# Designing a minibinder against a YxcD family protein

The target is a YxcD family protein from Alicyclobacillus.

Target sequence: MFGRNRRDFELSEPDIADACCDFIANRLGCMPQDVLVQLTFSDEDGFGAEITVRGIREKPMQQLDLIDAIQEYVADRDRFRGGDSGVTHVELQFAEHRGVYAIVQFL

Starting binder sequence: MSSEEVLIERLKRYYERVKAYRDVEDVDEEVIKFFIEMVKNAEIYMKKLEEEMDELSEETREKVKEEFKQFNELKKEVTEDLLRRLKEKENQ

All structures and outcomes here are computed predictions, with nothing measured in a lab.

## Tyr21Met

With the starting binder as the reference, what does Tyr21Met do in its first helix?

Result: Predicted affinity decreases sharply. Tyr21 rests against the target's Val87 and Leu107, whereas the variant has no reliable placement. A flexible chain may be a poor substitute for a flat ring.

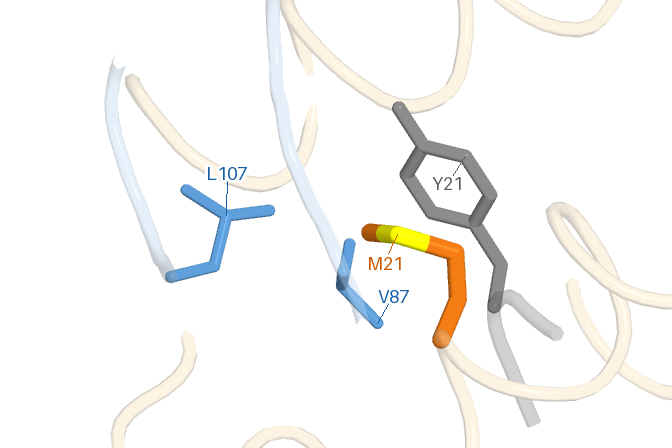
Tyr21Met, with the old side chain gray, the new one orange, and target Val87 and Leu107 blue. The close-ups each come from a single predicted structure, whose polar contacts are dashed; the text goes by what most predictions agree on, which may be fewer bonds.

## Arg10His

How does Arg10His, earlier in that helix, compare?

Result: Predicted affinity decreases. Arg10 forms a salt bridge with target Asp65, but the shorter, mostly neutral histidine only grazes Asp65 and Asp68. New packing between binder Tyr14 and target Leu64 apparently cannot compensate.

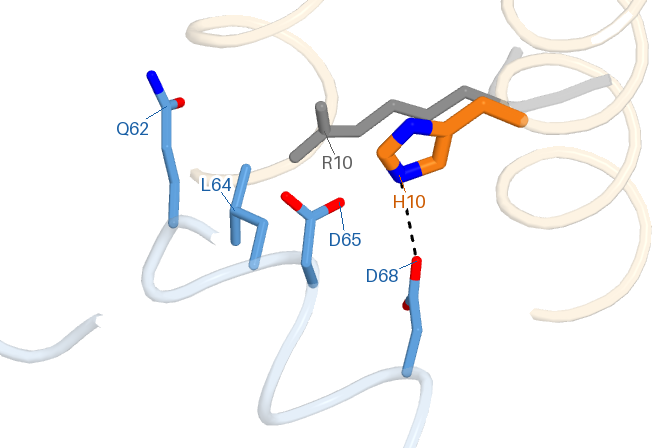
Arg10His beside target Gln62, Leu64, Asp65 and Asp68.

## Arg10Tyr/Glu37Asn

What about Arg10Tyr/Glu37Asn, one edit in each of the first two helices?

Result: There is a large decrease in predicted affinity, with no dependable pose. Losing the bridge to target Asp65 may outweigh relieving repulsion between binder Glu37 and target Glu91, though neither edit is isolated.

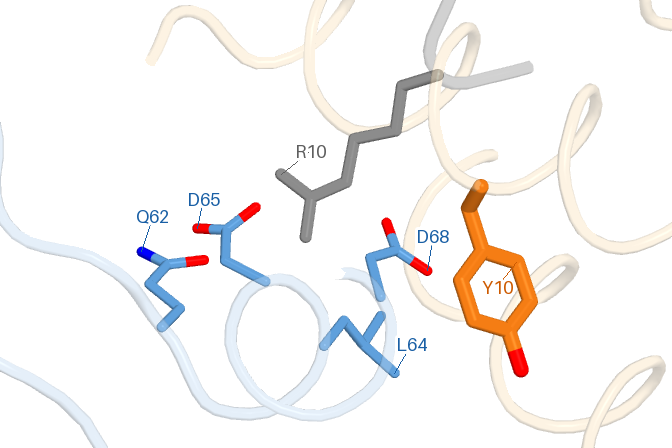
Arg10Tyr, overlaid on the reference pose, near target Asp65 and Asp68.

## Tyr21Trp

What happens when Tyr21Trp enlarges the ring?

Result: Predicted affinity decreases steeply, and the binder's placement becomes uncertain. Tryptophan is perhaps too bulky for the spot tyrosine occupies against target Val87 and Leu107.

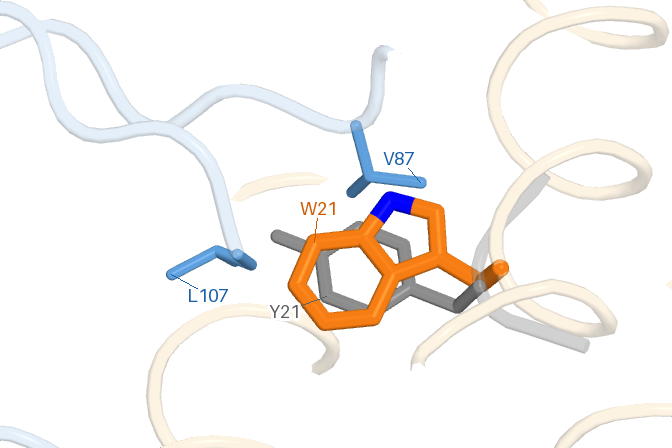
Tyr21Trp beside target Val87 and Leu107.

## Ala20Pro

How does the first helix respond to Ala20Pro?

Result: Predicted affinity decreases greatly. Ala20 only brushes target Val87, yet the variant cannot be placed reliably. Proline lacks a backbone hydrogen-bond donor and probably distorts the turn that presents binder Tyr21.

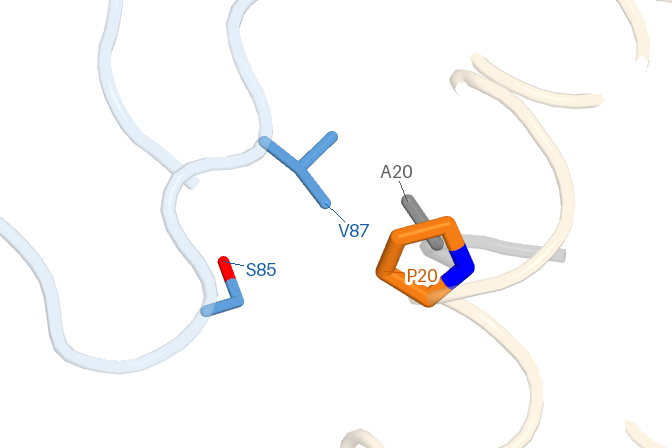
Ala20Pro, overlaid on the reference pose, near target Ser85 and Val87.

## Val24Ser

In the loop after that helix, what does Val24Ser do?

Result: A large decrease in predicted affinity follows. Val24 sits against target Val87 and Leu107, while serine yields no convincing pose. A small polar group likely covers this greasy patch poorly.

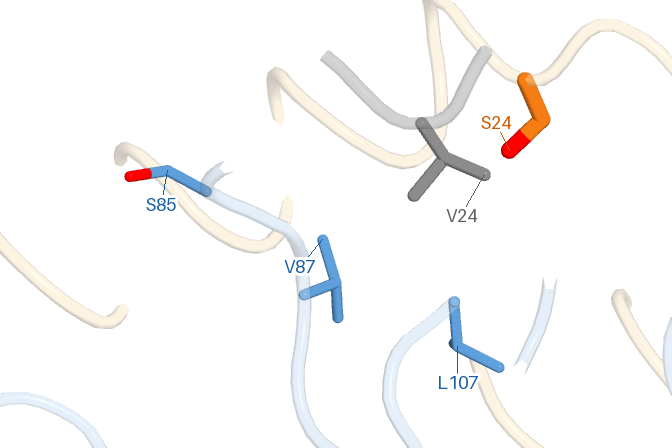
Val24Ser beside target Ser85, Val87 and Leu107.

## Arg17His/Phe34Tyr

What comes of Arg17His/Phe34Tyr, in the first and second helices?

Result: Predicted affinity is about unchanged, so neither edit is kept. Arg17 forms a salt bridge with target Asp68 and a hydrogen bond with Gln71; His17 instead hydrogen-bonds to Asp68 and touches Leu64. Tyr34 retains phenylalanine's packing against target His89 and Leu107, but exchanges packing for a hydrogen bond at Gln105. The binder also shifts, pairing its Arg13 with target Asp65, so gains may offset losses.

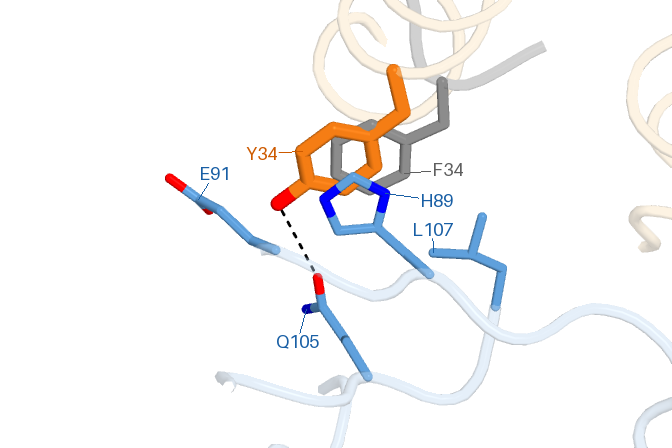
Phe34Tyr beside target His89, Glu91, Gln105 and Leu107.

## Arg10Asn/Tyr21Asp

How does the first-helix pair Arg10Asn/Tyr21Asp fare?

Result: Predicted affinity decreases sharply, leaving no trustworthy pose. Asparagine cannot keep the salt bridge to target Asp65, and aspartate puts charge where a ring meets target Val87 and Leu107 in the reference. Either could be responsible.

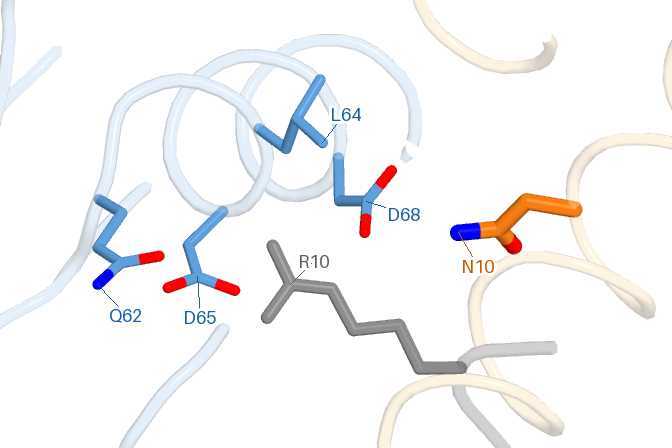
Arg10Asn, overlaid on the reference pose, near target Asp65 and Asp68.

## Tyr21Arg

What if Tyr21Arg supplies a positive charge?

Result: The decrease in predicted affinity is large, and the arrangement of the complex is unresolved. The hydrocarbon side chains of target Val87 and Leu107 presumably suit tyrosine's ring far better than a charged group.

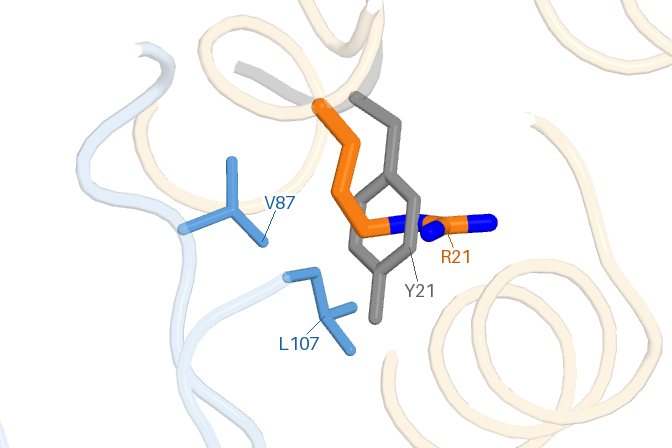
Tyr21Arg, overlaid on the reference pose, near target Val87 and Leu107.

## Val24Asn

Back in the loop, what is the effect of Val24Asn?

Result: Predicted affinity decreases heavily, with no settled placement. Asparagine is nearer valine's size than serine is, suggesting that target Val87 and Leu107 need a nonpolar partner.

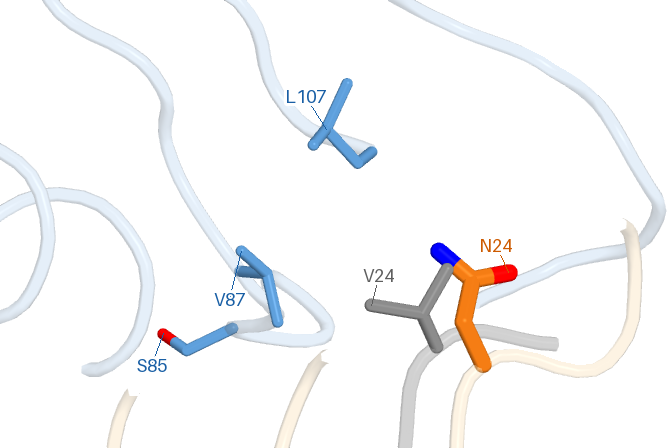
Val24Asn beside target Ser85, Val87 and Leu107.

## Asp26Glu

What follows when Asp26Glu lengthens an acidic loop residue?

Result: Predicted affinity holds roughly steady, and the starting binder remains the reference. Asp26 scarcely reaches target Arg6, while Glu26 lies against target Arg4 and forms a salt bridge with it. Pairing with a potentially mobile chain end may be worth little.

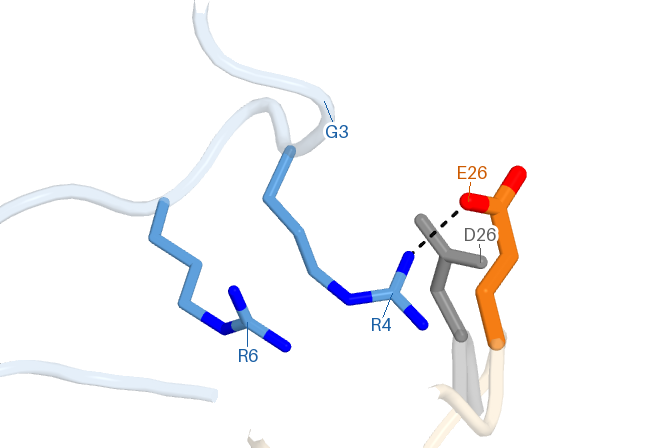
Asp26Glu beside target Gly3, Arg4 and Arg6.

## Val6Trp

Near the start of the first helix, what does Val6Trp change?

Result: Predicted affinity increases, and this variant becomes the reference. Val6 has no consistent target contact, but Trp6 reaches Phe23 and Arg27 on a target helix, probably burying more surface. Binder Glu9 also gains a salt bridge to Arg27 and binder Arg13 meets Phe23, while binder Asp23 leaves target Ser85.

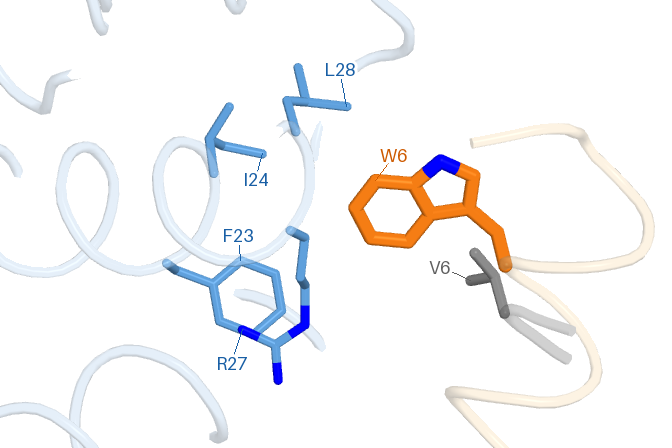
Val6Trp beside target Phe23, Ile24, Arg27 and Leu28.

## Tyr21Phe

What happens when Tyr21Phe removes the ring's hydroxyl?

Result: Predicted affinity increases greatly, and the edit joins Trp6 in the reference. Tyr21 contacts target Val87 and Leu107, whereas Phe21 keeps only Val87, so local contacts do not explain the gain. Phenylalanine may preserve the ring's fit without the cost of burying a hydroxyl.

Elsewhere, binder Trp6 adds target Asn26, binder Arg10 gains a salt bridge to target Asp68, and binder Arg13 moves from target Phe23 to Glu72. Binder Glu9 loses target Arg27.

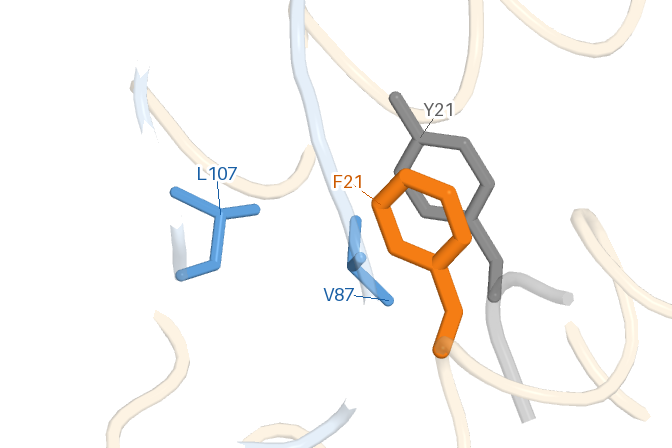
Tyr21Phe beside target Val87 and Leu107.

## Glu30Ile/Ile44Glu

How does Glu30Ile/Ile44Glu, within the second helix, compare?

Result: An increase in predicted affinity carries both edits into the reference. Glu30's salt bridge with target Arg6 gives way to a glancing contact from isoleucine, while Glu44 leans on target Leu64 as Ile44 does. Binder Arg10 adds packing against target Asp68. These contacts offer no clear explanation, and neither edit can be credited alone.

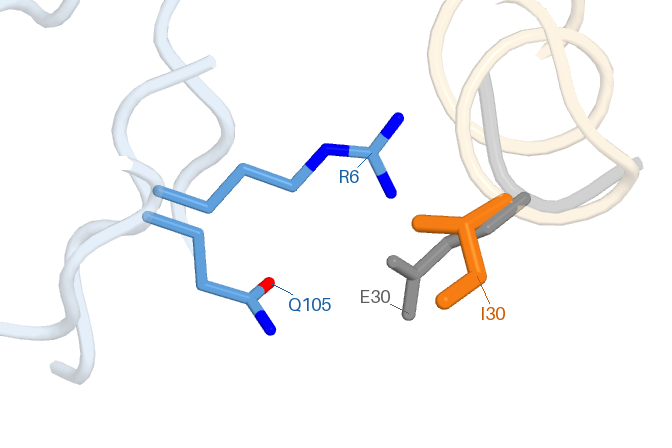
Glu30Ile beside target Arg6 and Gln105.

## Glu25Asp

What does shortening a loop side chain with Glu25Asp do?

Result: Predicted affinity stays much the same, and the reference keeps Glu25. Glutamate touches target Asp84 despite their like charges, whereas aspartate merely skims target Gly3. Lost packing and reduced repulsion may cancel.

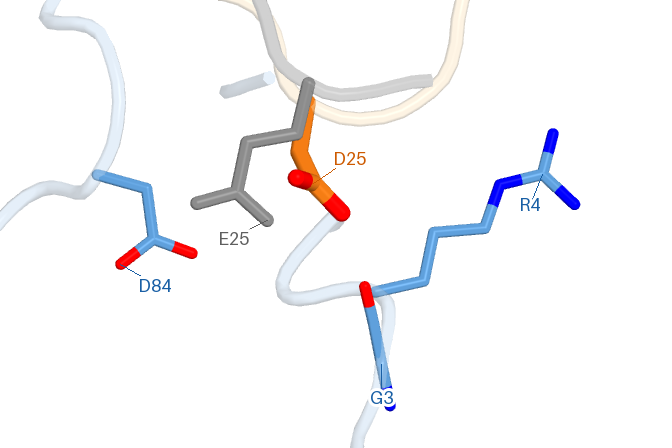
Glu25Asp beside target Gly3, Arg4 and Asp84.

## Ile30Trp

What does Ile30Trp do early in the second helix?

Result: Predicted affinity decreases sharply, so Ile30 stays. Isoleucine makes only marginal contact with target Arg6, and tryptophan leaves the pose uncertain. Its bulk may crowd the target's N-terminal segment or disturb the binder's fold.

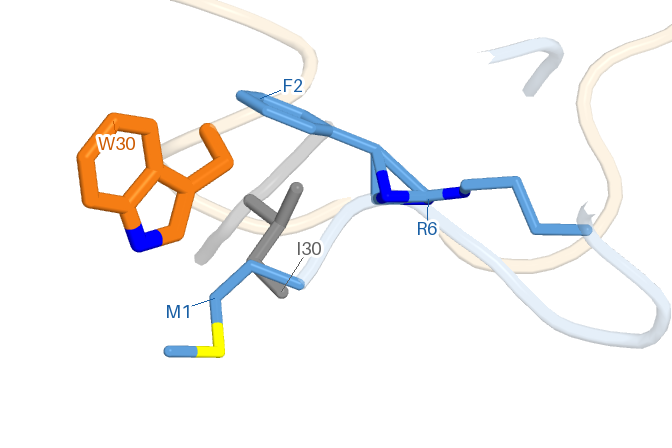
Ile30Trp beside target Met1, Phe2 and Arg6.

## The resulting design and the target's preferences

The best design carries Val6Trp/Tyr21Phe/Glu30Ile/Ile44Glu, with a confidently modelled interface and a large increase in predicted affinity over the start.

Final binder sequence: MSSEEWLIERLKRYYERVKAFRDVEDVDEIVIKFFIEMVKNAEEYMKKLEEEMDELSEETREKVKEEFKQFNELKKEVTEDLLRRLKEKENQ

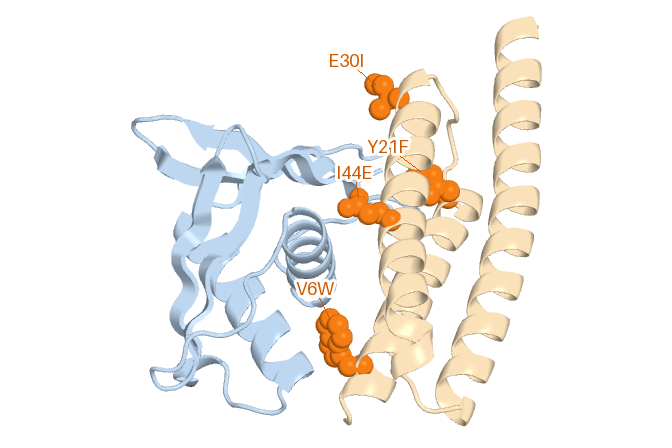
The final complex, with the target pale blue, the binder pale orange, and side chains that differ from the start as orange spheres.

The predictions favor a hydrophobic cluster around target Val87 and Leu107: phenylalanine at binder position 21, nonpolar valine at 24, and an aromatic ring at 34 that also meets target His89 and Gln105. Tryptophan at binder position 6 extends the interface to target Phe23, Asn26 and Arg27.

They also favor positive charge facing target Asp65, Asp68 and Glu72, supplied by binder Arg10, Arg13 and Arg17. The evidence is clearest for Arg10, since histidine at 17 is tolerated alongside Phe34Tyr. Binder Ile30 and Glu44 are supported only as a pair, and exchanging one acid for the other at 25 or 26 makes little difference.

In the binder, the predictions argue against proline at 20, polar residues at 24, tryptophan at 30, and charged, flexible or oversized side chains at 21.